Scientist: The target is a WXG100 family type VII secretion target from Umezawaea.

Target sequence: MAPTYAFNFQIADSVRDTMASCTRAVLDQLDDLDTMATSSMAGWDGAAREAYAVHKANWDSAAARMPEALGRVEAALHEISGGYLKVEHYAHGMWL

Starting minibinder sequence: DKEILKKMEKKAKNIEKLHKINEKLADEFIKILEKAAKNSDDDEAKKKINEAIDNLKKLVEYGKIPLEDVKGFVKEAKEEEEKEEE

Predicted structure:
């Protein structure tokens, strides 16, 4: 029926879709955390607020790179698959 | 307040669980890709498969940084709230 590579791509595509959902969920959790932290910091001293700003800068930078890395996985595999696009799940604007 | 701290701890735990899921999925994905690369006679396909493997590894590494910083922040937030109770 389907060649081994076609079957493997179907399984890989399902794993990729799940990873995209998990990656989006991480970003959502970080957004919620930022909202809660901002609410809590009204009573904190300046050193504590500055420490938060460092943590936020670090996790924002790293988190933004996660969907980019996954998009590069999709692009690389698309070139192997003989041309049809699953890019709409990772297209600019659908996830951002 | 204490309710907000509990919610922040829950977010940190959720992020940790999601990272572990992504790490396991990346391992599974890499194994599939390694088999495909070994079975291929096409050097260009092997290069693209290895590129995908490299980016899956990068995704896992990027996911570790939010986890470490979130855990540290929640600990610091607890310490700040304990100071305010005095």
């Amino acid at each position: 029926m389907a060649p081994t590579y076609a079957f493997n791509f179907q399984i890989a595509d399902s794993v990729r879709d799940t990873m995209a959902s998990c990656t989006r969920a991480v970003l959502d959790q970080l957004d919620d955390l930022d909202t809660m932290a901002t609410s809590s910091m009204a009573g904190w001293d300046g050193a504590a607020r500055e420490a938060y700003a460092v943590h936020k800068a670090n996790w924002d930078s790293a988190a933004a790179r996660m969907p980019e890395a996954l998009g590069r996985v999709e692009a690389a595999l698309h070139e192997i698959s003989g041309g049809y696009l699953k890019v709409e799940h990772y297209a600019h604007g659908m996830w951002l | 307040d204490k309710e907000i701290l509990k919610k922040m701890e829950k977010k940190a735990k959720n992020i940790e669980k999601l990272h572990k899921i992504n790490e396991k999925l990346a391992d599974e994905f890499i194994k599939i890709l390694e088999k495909a690369a070994k079975n291929s006679d096409d050097d260009e396909a092997k290069k693209k498969i290895n590129e995908a493997i490299d980016n899956l590894k990068k995704l896992v590494e990027y996911g570790k940084i939010p986890l470490e910083d979130v855990k540290g922040f929640v600990k610091e937030a607890k310490e700040e709230e304990e100071k305010e109770e005095e």

All structures and effects on binding here are computed by a model rather than measured. What happens in the first step, with Asn22Ala and Glu51Ile in the binder?

Colleague: The pair ranks far lower than the starting design. In the binder's first helix, Asn22 hydrogen-bonds to target Thr23, whereas alanine only grazes target Met19 and Cys22. Ile51, in the second helix, gains packing against target Ala76. The lost hydrogen bond may matter, but the two effects cannot be separated.

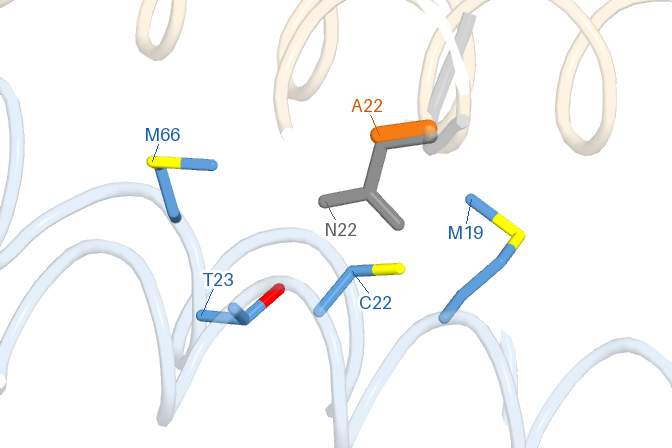
Binder Asn22Ala, with the old side chain gray, the new one orange, and target Met19, Cys22, Thr23 and Met66 blue. Only one of the repeated predictions is pictured each time, with dashes for its possible hydrogen bonds; the text goes by what most predictions agree on, which may be fewer bonds.

Scientist: What about Ala26Trp with Lys48Arg?

Colleague: They are predicted to impair binding severely. Binder Ala26 lightly touches target Met19, while Lys48 lies against target Glu79 and Ile80, forming a salt bridge with the glutamate. The variant cannot be placed reliably on the target, so there are no new contacts to explain the drop.

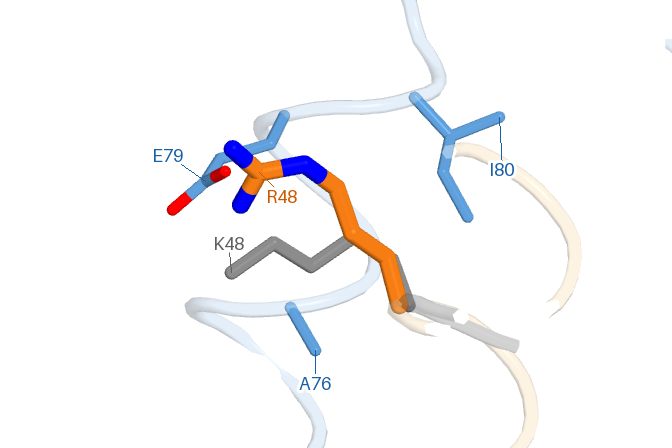
Binder Lys48Arg, laid onto the earlier pose, beside target Ala76, Glu79 and Ile80.

Scientist: And Ile21Tyr with Ala26Phe?

Colleague: That design is far inferior by the score. Binder position 21 trades target Cys22 for Thr18, and Phe26 reaches target Met19, but the hydrogen bond to target Thr23 disappears. Bulky rings may disturb the seating of the first helix, though either could be responsible.

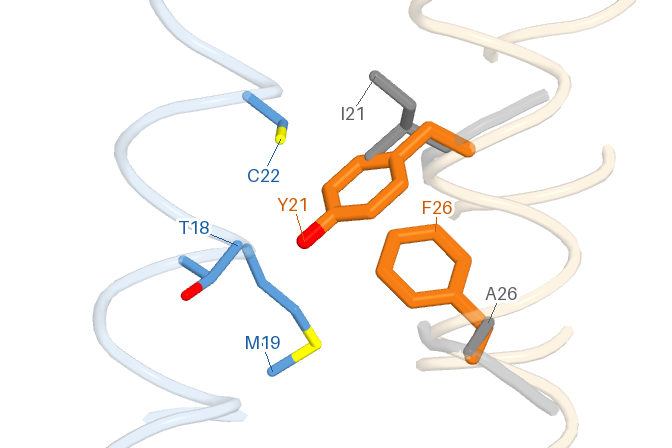
Binder Ile21Tyr and Ala26Phe with target Thr18, Met19 and Cys22.

Scientist: How do Pro66Phe and Phe73Tyr fare in the second helix?

Colleague: They rank far lower. Binder Pro66 nestles among target Leu30, Trp59, Ala62 and Ala63, and Phe73 among target Ala37, Trp44, Tyr52, His55 and Trp59. These largely hydrophobic sites may lack room for larger groups, but with no dependable pose for the variant, that is conjecture.

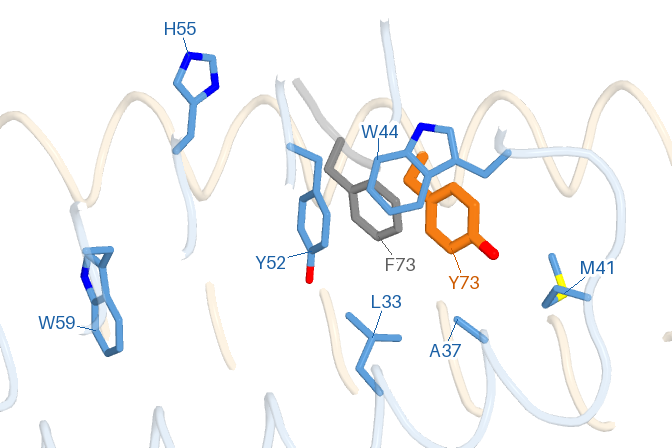
Binder Phe73Tyr among target residues including Trp44, Tyr52, His55 and Trp59.

Scientist: What does Lys48Ala do alone?

Colleague: It is predicted to impair binding greatly. The salt bridge to target Glu79 goes, and the binder shifts, bringing Ala48 against target Arg72 and Val73. Far away, binder Asn14 loses its hydrogen bond to target Gln29. The lysine plausibly helps hold the helices in register.

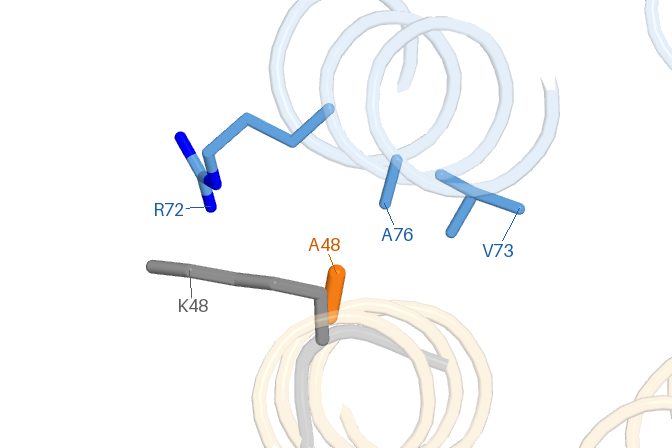
Binder Lys48Ala, with the old binder laid onto the new pose, near target Arg72, Val73 and Ala76.

Scientist: What comes of Ile21Leu with Glu76Gly?

Colleague: The ranking is about unchanged, so the starting design remains the best design so far. Binder Leu21 covers target Cys22 as isoleucine does. Gly76 gives up a hydrogen bond to target His55, which suggests that this bond is dispensable.

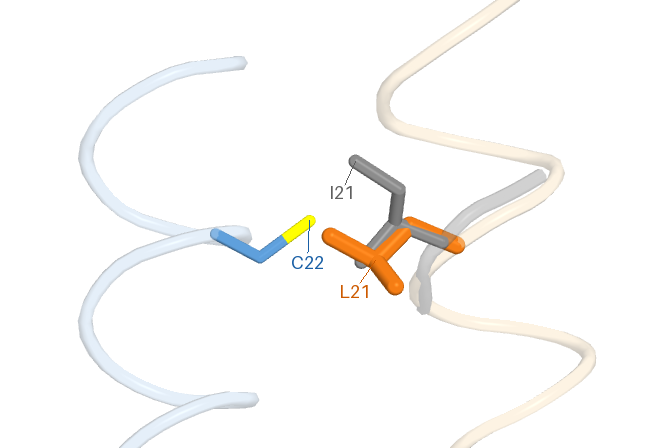
Binder Ile21Leu beside target Cys22.

Scientist: And Ile15Lys?

Colleague: By the score, it is far inferior. Binder Ile15 rests against target Gln29 and Leu30, and the lysine variant has no trustworthy placement. Burying a charge is costly, so this position probably needs a hydrophobic side chain.

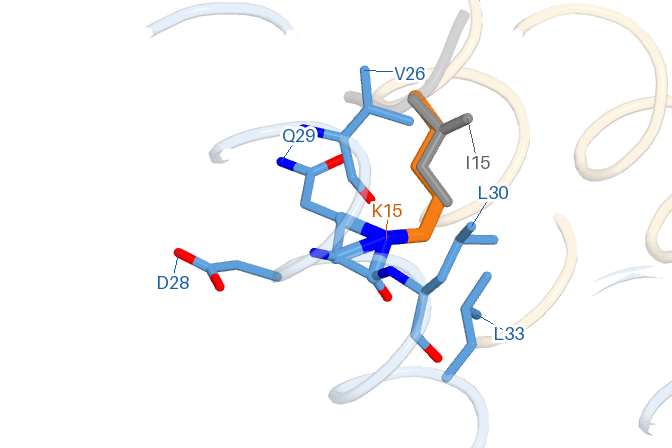
Binder Ile15Lys with target Val26, Asp28, Gln29, Leu30 and Leu33.

Scientist: The next step pairs Leu33Gln with Asp69Leu. How does it compare?

Colleague: It ranks lower. Binder position 33 leaves target Leu77 and merely brushes target Asn8 and Ala12. Binder Leu69 still meets target Asn58 and Trp59, but cannot make aspartate's hydrogen bonds to target His55 and Asn58. Either loss could account for the decline.

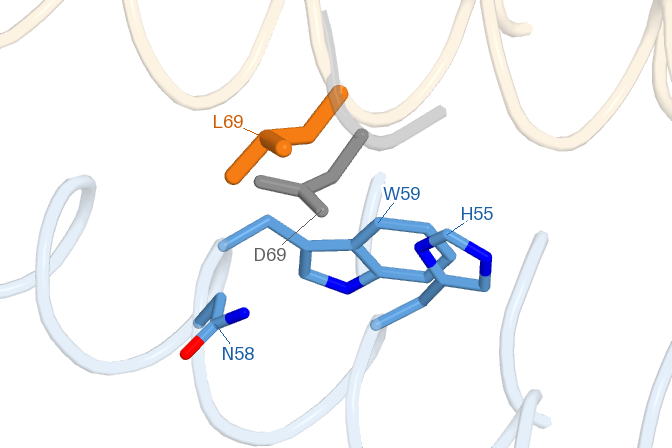
Binder Asp69Leu facing target His55, Asn58 and Trp59.

Scientist: What about Leu25Val with Glu80Met?

Colleague: Predicted binding stays about level. The shorter binder Val25 keeps target Val15 and Met19 but loses Thr18. Binder Met80 removes a negative charge near target Asp45, while exchanging contact with target Trp44 for Ala47. Gains and losses may cancel, or all may be small.

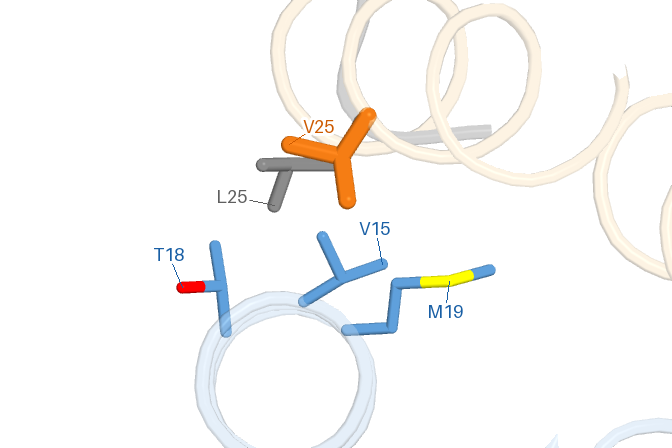
Binder Leu25Val with target Val15, Thr18 and Met19.

Scientist: And Leu25Gln with Val70Leu?

Colleague: This pair ranks roughly even with the best design so far. Binder Gln25 retains leucine's contacts with target Val15, Thr18 and Met19, and Leu70 retains valine's with target Leu33 and Trp59. Both positions seem to allow some variation. Neither substitution is carried forward.

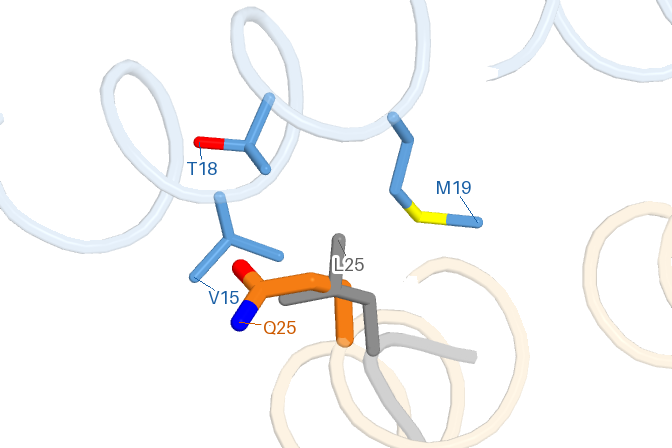
Binder Leu25Gln beside target Val15, Thr18 and Met19.

Scientist: What does Asp69Tyr do?

Colleague: It makes little difference to the score and is not kept. Tyrosine, like aspartate, hydrogen-bonds to target His55 and Asn58 and touches target Trp59. Hydrogen bonding may therefore matter more here than negative charge.

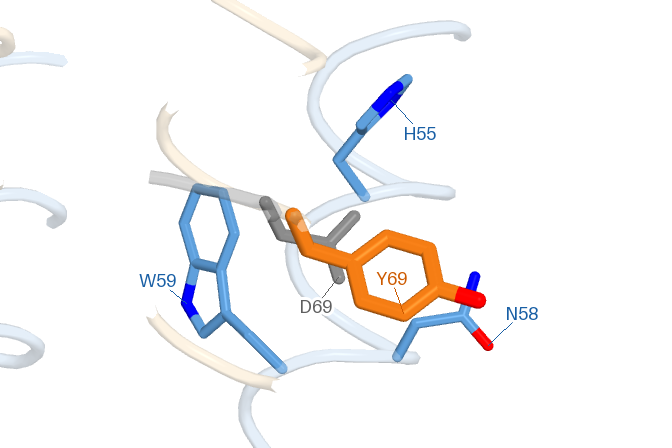
Binder Asp69Tyr with target His55, Asn58 and Trp59.

Scientist: How about Lys11Leu, in the first helix?

Colleague: It ranks far lower. Leucine keeps lysine's packing against target Asp32 and Met36 and adds target Gln29 and Leu33, but the salt bridge to Asp32 is gone. Extra packing apparently cannot replace that charge pair.

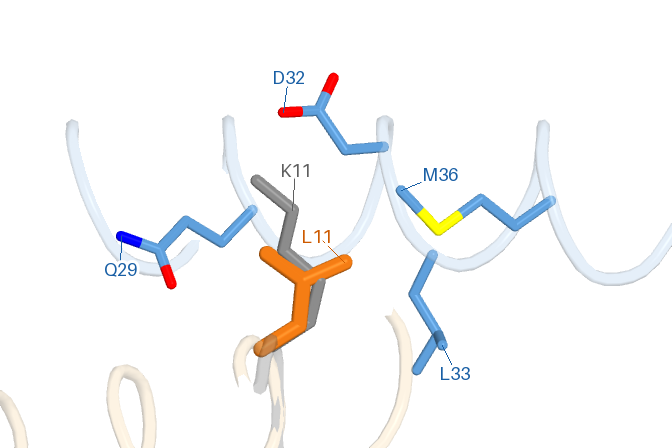
Binder Lys11Leu among target Gln29, Asp32, Leu33 and Met36.

Scientist: And Asn22Trp?

Colleague: That is predicted to impair binding sharply. Tryptophan preserves the hydrogen bond to target Thr23 and adds contacts with target Met19, Cys22 and Met66. However, binder Asn14, Leu18 and Ala52 lose packing against target Gln29, Cys22 and Leu77, respectively. The large ring may wedge the surfaces apart.

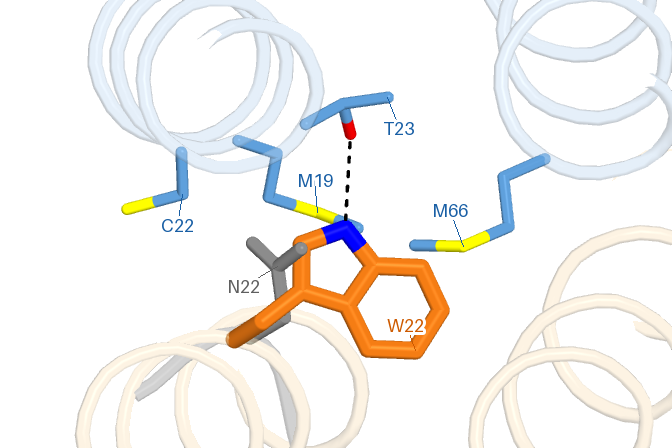
Binder Asn22Trp with target Met19, Cys22, Thr23 and Met66.

Scientist: What happens with Phe29Asn?

Colleague: It ranks higher and becomes the best design so far. In the binder's first helix, Phe29 spans target Ala12, Val15, Arg16, Val73 and Leu77. Asparagine keeps only the first two, but hydrogen-bonds to the backbone of target Ala12. Binder Leu33, Ala36 and Ile49 now reach target Phe9, while binder Ala52 loses target Val73 and Leu77. The small amide may help both through its bond and by letting this end of the interface resettle.

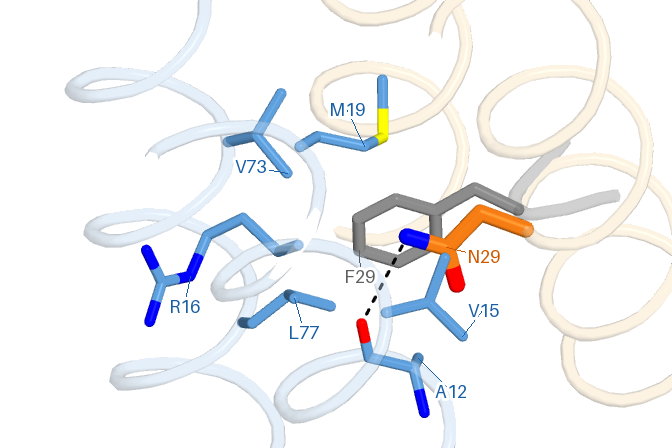
Binder Phe29Asn with target Ala12, Val15, Arg16, Met19, Val73 and Leu77.

Scientist: With Asn29 in place, what do Asp69Asn and Glu80His do?

Colleague: The result is superior by the score, and both are carried forward. Binder Asn69 keeps the hydrogen bonds to target His55 and Asn58, adding a backbone hydrogen bond with His55 and packing against target Trp59. Binder His80 stays against target Trp44 and now hydrogen-bonds to it, without glutamate's like charge near target Asp45. New bonds and less repulsion could both contribute, but neither substitution is tested alone.

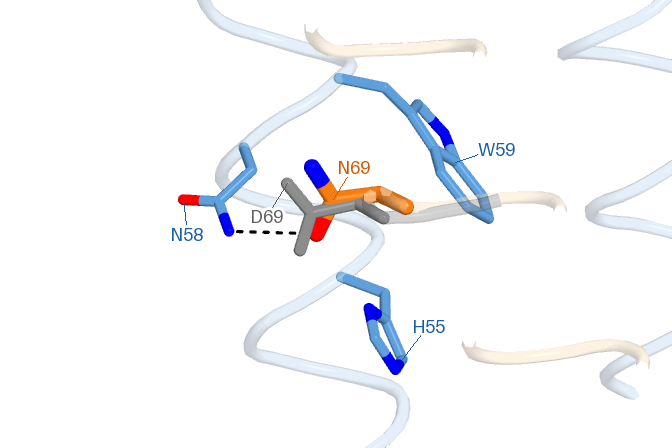
Binder Asp69Asn facing target His55, Asn58 and Trp59.

Scientist: And Ala45Gln on that design?

Colleague: Its rank hardly moves, so alanine stays. Either side chain, in the binder's second helix, only skims target Ile80, and the longer one appears to find nothing useful.

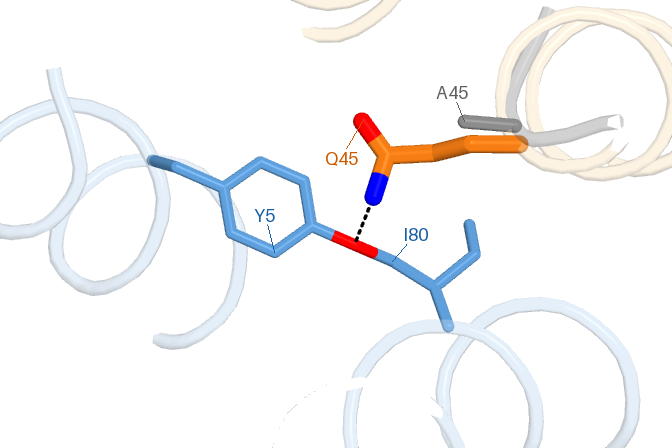
Binder Ala45Gln with target Tyr5 and Ile80.

Scientist: Which design is best overall?

Colleague: The one carrying Phe29Asn, Asp69Asn and Glu80His. It ranks far higher than the start, and its interface is predicted with confidence.

Final sequence: DKEILKKMEKKAKNIEKLHKINEKLADENIKILEKAAKNSDDDEAKKKINEAIDNLKKLVEYGKIPLENVKGFVKEAKEHEEKEEE

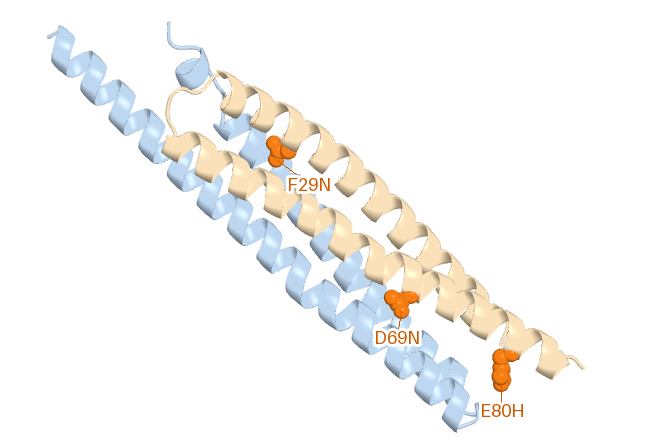
The whole final complex, with the target pale blue, the binder pale orange, and the side chains changed by Phe29Asn, Asp69Asn and Glu80His as orange spheres.

Scientist: So what does this target want from a binder?

Colleague: The predictions favor two helices with a hydrophobic face and well-placed polar anchors. Binder Ile15 lies against target Leu30, binder Leu56 and Leu59 against target Met19, binder Pro66 and Val70 against target Trp59, and binder Phe73 among the target's aromatic residues. Lysines at binder positions 11 and 48 pair with target Asp32 and Glu79.

They also favor modest amides at binder positions 22 and 29, bonding to target Thr23 and the Ala12 backbone. Binder Asn69 and His80 are favored as a pair, offering hydrogen bonds to target His55, Asn58 and Trp44. Binder positions 25, 45 and 76 look more forgiving.

The predictions argue against replacing either anchoring lysine with a nonpolar residue, or introducing lysine at binder position 15 or tryptophan at 22. Added bulk at binder positions 26, 66 and 73 is suspect too, though that evidence comes only from paired substitutions. A side chain that touches more of this target can still rank lower if it costs a salt bridge or displaces its neighbors.